Researcher: Which surface of the target, an IS200/IS605 family transposase from Bacteroidota, does this 91-residue minibinder cover?

The target sequence: MANTYSQAYFHLVFSPKNRDALIGKTWAAGLEKYITGIIQNNNHKLLAIGSMPDHIHIFIGYHLNQLIPDLVENIKTSSNAWIKQNNLSRSKFEWQKGYGAFTHSNSQIDTVVKYVLSQEKHHQKKSFREEYLEILHKNDIPYNDNYLFDFFDD

The starting binder: MKKVRITPFVDENGRVGLDVEFLDDDVSEEEKAKVAQAVADVMIENRKKIKRIARLVASGKATEETYREFKELFEKAAEELGFEFLTPNEQ

Folding the sequences together gives this model.
């Protein structure tokens, strides 16, 4: 009997482009709420979202009814516009072009949710660079310097 | 060899997506996640081509070449994962 894949689980990672225009502590929660609205309006299920000044993690229950790059583009352009309209960043805020998109099985949901929600604690000892390289390694993805983010924690 | 069917579609709001159907009952959750990752990678690398193909399929204008072009997007993933990737017009 055929098995239709009804829902994928995607962990998305974005990073700001400009060292002088990172996610501000005072508006990070608002950004997370705004992005959650975009995801829900696109009929996906938000499972977890968590950010640091230099990156954001988004974990979603995803129906393949929208191409991943279309969803990511919508999130980036709409959130960038929201940040500008509300004058939240002292300098020009932009997202880097690249993003990470990693699937997980149903059995991994709780672990990934806890990981995404614990970003501040996780990064007391570990940089975004270290974290992202670990994600690539765990997913057996060889990295190429052309596909890595510009990391700011150095 | 296990089989997965990938069907491009356009939804009622004009959004393009890919439907993934596993044709074997013994596909593990880990295998499904690996196939989903490969499909996501194809989406990322071939956004414009997938949209064009999906619109041709949805409008009834897809040809044999359209389906060949779509299947080619998944050939590397098929080899790496040991799955046969089928288009909508295949068994």
């Amino acid at each position: 009997m055929a098995n239709t894949y009804s829902q994928a689980y995607f962990h998305l990672v974005f990073s700001p482009k400009n060292r002088d225009a990172l996610i501000g502590k005072t508006w990070a929660a608002g950004l997370e709420k705004y992005i959650t609205g975009i995801i829900q309006n696109n009929n996906h299920k938000l499972l977890a979202i968590g950010s640091m000044p230099d990156h954001i993690h988004i974990f979603i229950g995803y129906h393949l009814n929208q191409l991943i790059p279309d969803l990511v583009e919508n999130i980036k352009t709409s959130s960038n516009a929201w940040i500008k309209q509300n004058n939240l960043s002292r300098s020009k805020f932009e997202w880097q072009k690249g993003y990470g998109a990693f699937t997980h099985s149903n059995s991994q949901i709780d672990t990934v949710v806890k990981y995404v929600l614990s970003q501040e604690k996780h990064h007391q000892k570990k940089s975004f660079r270290e974290e992202y390289l670990e994600i690539l390694h765990k997913n057996d993805i060889p990295y190429n310097d052309n596909y890595l983010f510009d990391f700011f924690d150095d | 060899m296990k089989k997965v069917r990938i069907t491009p579609f356009v939804d009622e709001n004009g959004r393009v997506g890919l439907d993934v159907e596993f044709l074997d009952d013994d596909v593990s959750e880990e295998e499904k996640a690996k196939v989903a990752q490969a499909v996501a990678d194809v989406m990322i690398e071939n956004r414009k081509k997938i949209k064009r193909i999906a619109r041709l399929v949805a409008s009834g204008k897809a040809t044999e070449e359209t389906y060949r072009e779509f299947k080619e997007l998944f050939e590397k993933a098929a080899e790496e994962l040991g799955f046969e990737f089928l288009t909508p017009n295949e068994q």

Modeller: It covers the target's N-terminal stretch, part of its strands, and a loop leading into a helix, mainly using its own second strand and first helix. Every structure and outcome here is a computed prediction, and none comes from an assay. Each variant is compared with the reference, the best design up to that point.

Researcher: What does K32→F/D41→N do in the binder's helix?

Modeller: K32 rests against target Y5, while D41 has no steady partner. The variant ranks higher and becomes the reference, so both swaps carry forward. F32 reaches target Y5, Q7 and A8, although binder V20, F22 and A36 lose their contacts with Y5. N41 stays unengaged. The ring plausibly covers this patch better than lysine, but neither swap is tested alone.

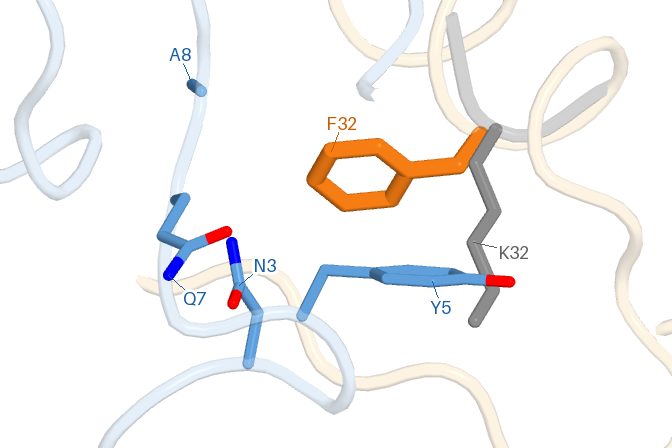
K32→F, with the old side chain gray, the new one orange, and target N3, Y5, Q7 and A8 blue. Here and below, any dashes link polar atoms that lie close in one sampled model; a bond that most other predictions lack is treated as absent in the text.

Researcher: And D19→F/I44→L?

Modeller: Binder D19, on the second strand, makes no lasting contact, and I44, on the helix, touches target Y99. Predicted binding is far weaker. The binder cannot be placed reliably, so contacts cannot explain the drop.

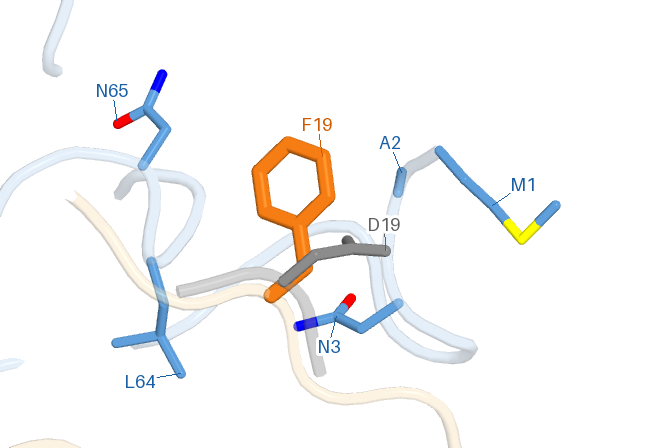
D19→F, laid onto the reference's pose, near target M1, A2, N3, L64 and N65.

Researcher: What about F9→Y?

Modeller: F9, on the binder's first strand, lies against target N65. The ranking is essentially unchanged, and the reference stays. Tyrosine keeps that contact, suggesting that the added hydroxyl matters little, though binder R15 loses a hydrogen bond to target N42.

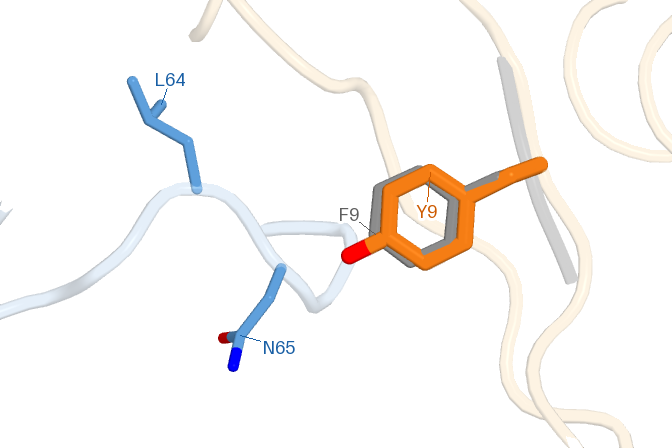
F9→Y beside target L64 and N65.

Researcher: How does A36→L fare?

Modeller: A36, in the binder's helix, only grazes target F10 and T103. This variant ranks about level and is not kept. Leucine reaches target A8, so there seems to be room for it, with little reward for filling the space.

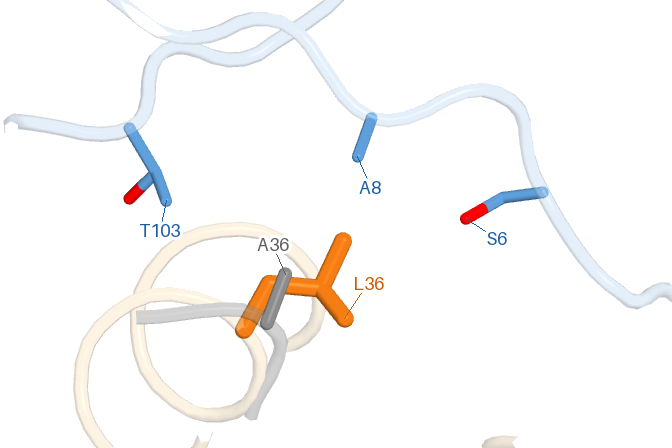
A36→L with target S6, A8 and T103.

Researcher: What happens with V16→N?

Modeller: V16, on the binder's second strand, sits against target L67. The variant is expected to be a weaker binder. Asparagine still touches L67, and binder E21 and F22 gain contacts with target A2 and N3, respectively. A polar amide is probably a poorer partner for that leucine than valine is.

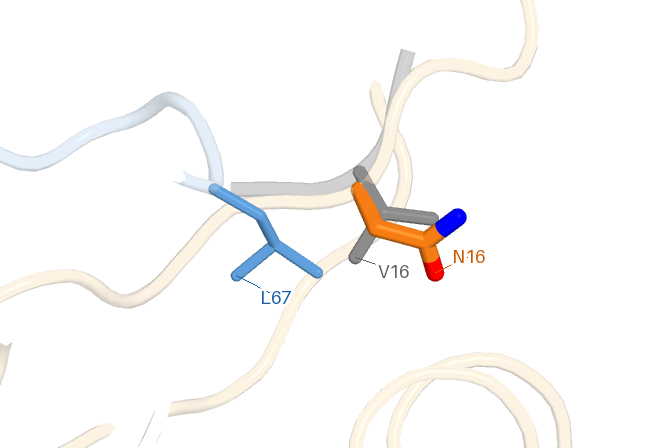
V16→N next to target L67.

Researcher: And A33→H/R47→E, both in the binder's helix?

Modeller: A33 touches target S105 and hydrogen-bonds through its backbone to T103. R47 lies against target P69 and forms salt bridges with D70 and E73. The pair ranks far lower. H33 adds a hydrogen bond to target T103 and touches H104, while E47 loses both bridges and brings a negative charge near target D70. Repulsion is a likely cause, though the histidine may contribute.

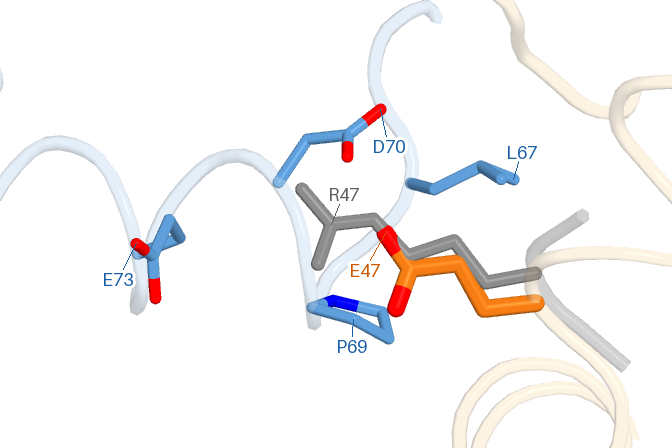
R47→E among target L67, P69, D70 and E73.

Researcher: What comes of F9→H/E21→L?

Modeller: F9 contacts target N65, and E21, on the binder's second strand, has no steady partner. Predicted binding is weaker. Histidine still meets N65 and leucine picks up target T4, so the contacts offer no clear explanation.

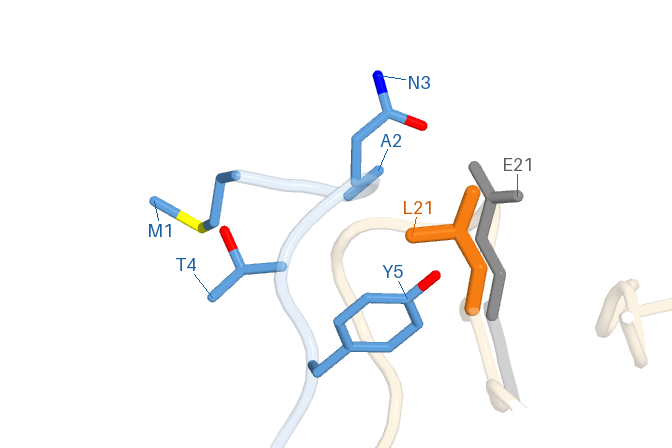
E21→L alongside target M1 through Y5.

Researcher: How about F9→M/K51→L?

Modeller: F9 again starts against target N65. K51, in the binder's helix, touches target L67 and forms a salt bridge with D70. This one ranks lower. Methionine lets go of N65, and leucine keeps L67 but cannot pair with D70, while several contacts shift elsewhere. Losing either the ring or the charge could be responsible.

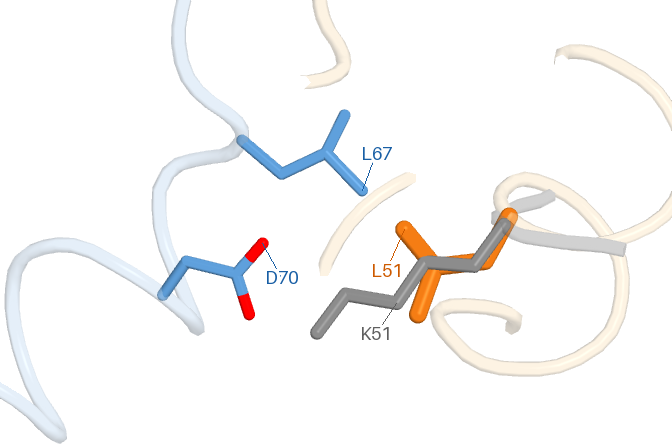
K51→L with target L67 and D70.

Researcher: What does R15→L/F32→R give?

Modeller: R15, on the binder's second strand, hydrogen-bonds to target N42, and F32 covers target Y5, Q7 and A8. The result is expected to be a much weaker binder. L15 only brushes target N65, and R32 hardly reaches target N3 and Y5. Both sites loosen, so the cost may be shared.

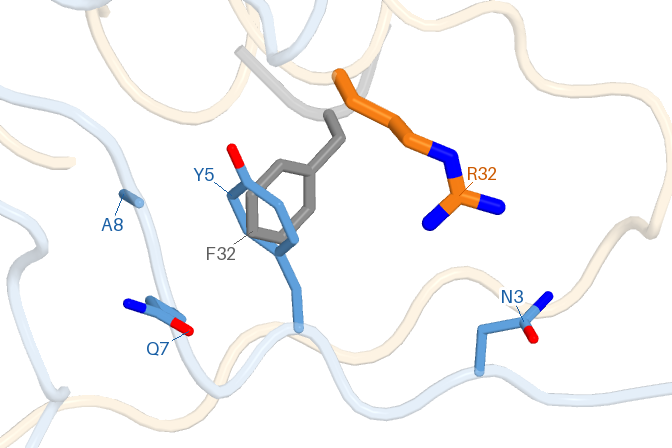
F32→R near target N3, Y5, Q7 and A8.

Researcher: And E29→T/I44→W?

Modeller: In the binder's helix, E29 hydrogen-bonds to target S107, and I44 meets target Y99. The variant ranks far lower, with no dependable arrangement of the two chains. Both variants that replace I44 end this way, hinting that isoleucine's shape matters, but each includes another swap.

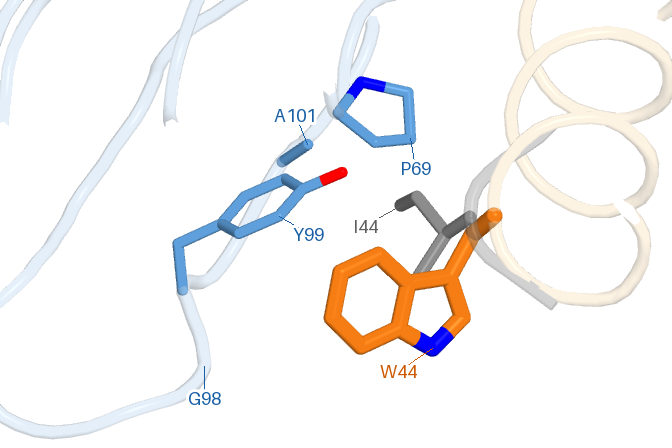
I44→W with target P69, G98, Y99 and A101.

Researcher: What about M43→Q?

Modeller: M43, in the binder's helix, lies against target L67, I68 and P69. Predicted binding is stronger, and this variant becomes the reference. Glutamine keeps touching L67 and P69 and forms a hydrogen bond to the backbone of I68. It probably helps by offering methionine's reach with a tip that satisfies a polar backbone group.

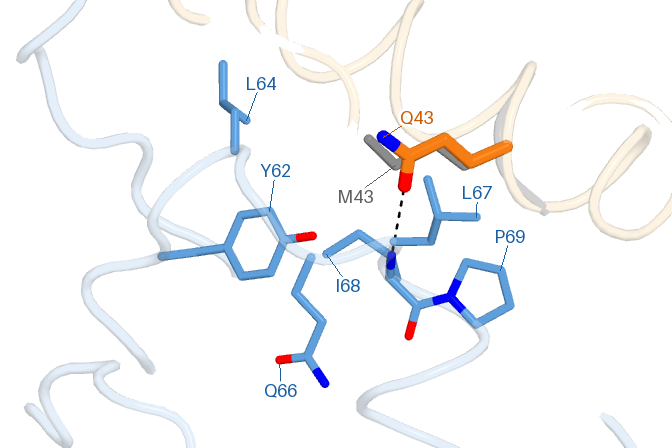
M43→Q amid target Y62, L64 and Q66 through P69.

Researcher: How does R15→P/E30→Q compare?

Modeller: Binder R15 now touches and hydrogen-bonds to target Q66, while E30, in the binder's helix, has no lasting contact. Predicted binding is much weaker. Proline just skims target N65 and Q30 stays unengaged, though binder D19 gains a hydrogen bond to target Y5. Proline removes the arginine's bond and may distort the strand, but its effect is not isolated.

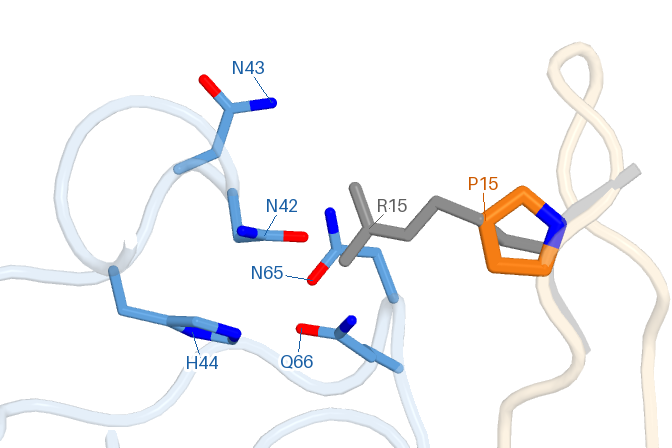
R15→P near target N42, N43, H44, N65 and Q66.

Researcher: And L18→V/Q37→K?

Modeller: L18, on the binder's second strand, lightly contacts target L64 and L67. Q37, in its helix, hydrogen-bonds to the backbone of target A101 and T103, and to the T103 side chain. This pair ranks far lower, and its placement is too uncertain to read contacts. Lysine cannot both donate and accept hydrogen bonds as glutamine does, which may explain the drop, although shortening L18 could matter too.

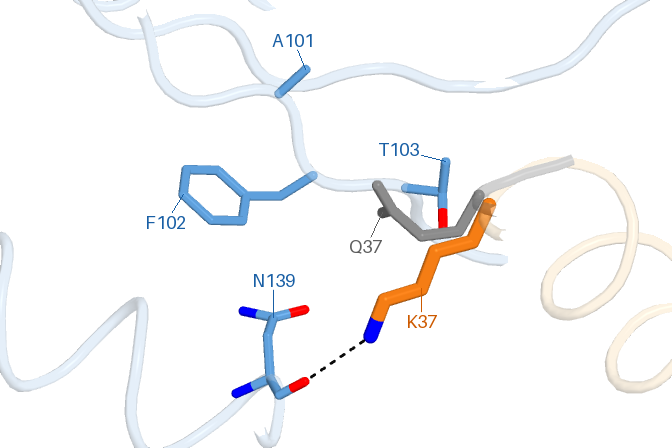
Q37→K with target A101, F102, T103 and N139.

Researcher: What does R47→S do?

Modeller: Binder R47 spans target P69, D70 and E73, pairing with both acids. The variant is expected to be a weaker binder. Serine retains only P69. Since this swap comes alone, it supports the idea that a long, positive side chain suits this acidic patch.

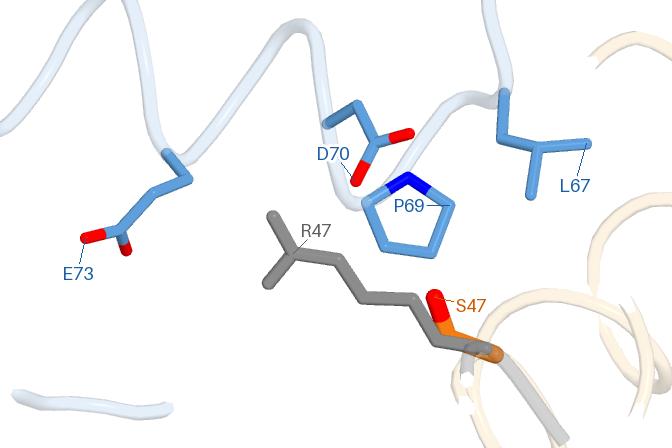
R47→S beside target L67, P69, D70 and E73.

Researcher: What about A36→L with Q43 in the binder?

Modeller: Here A36 makes faint contact with target A8, F10 and T103. Predicted binding is about the same, and the reference stands. Leucine again settles against A8, apparently tolerated without benefit.

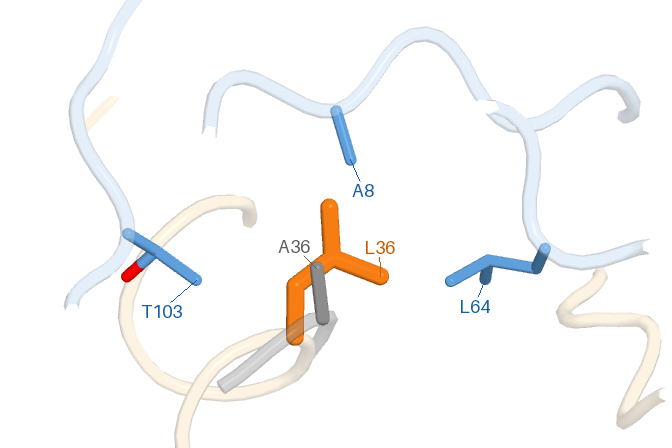
A36→L with target A8, L64 and T103.

Researcher: Which design is best overall?

Modeller: The one carrying K32→F/D41→N/M43→Q. It ranks far higher than the start, and its interface is predicted with confidence.

Its sequence: MKKVRITPFVDENGRVGLDVEFLDDDVSEEEFAKVAQAVANVQIENRKKIKRIARLVASGKATEETYREFKELFEKAAEELGFEFLTPNEQ

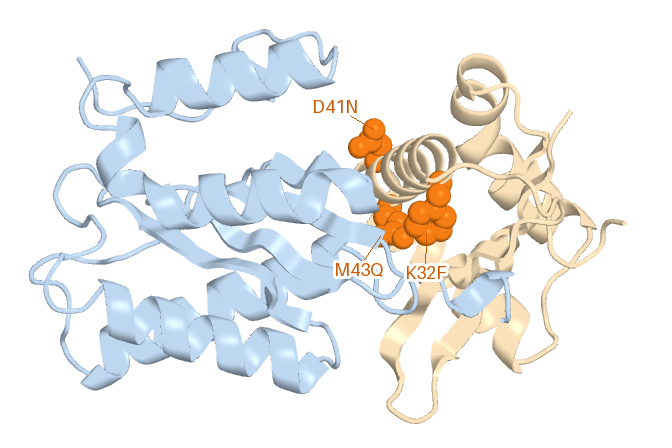
The whole final complex, target pale blue and binder pale orange, with side chains that differ from the start as orange spheres.

Researcher: So what does this target want from a binder?

Modeller: From single swaps, the predictions favor a nonpolar V16 against target L67, the Q43 amide at the backbone of target I68, and a positive R47 facing target D70 and E73.

Less certainly, because the evidence comes from paired swaps, they favor an aromatic F32 near target Q7, Q37 bonding to target A101 and T103, and a branched I44 against target Y99. The same caution applies to R15 as a hydrogen-bond partner for target Q66 and to a positive K51 by target D70. Binder position 9 accepts phenylalanine or tyrosine, and position 36 alanine or leucine.

In the binder, the predictions argue against asparagine at 16 and a short or acidic side chain at 47, and more tentatively against replacing R15, F32, Q37, I44 or K51.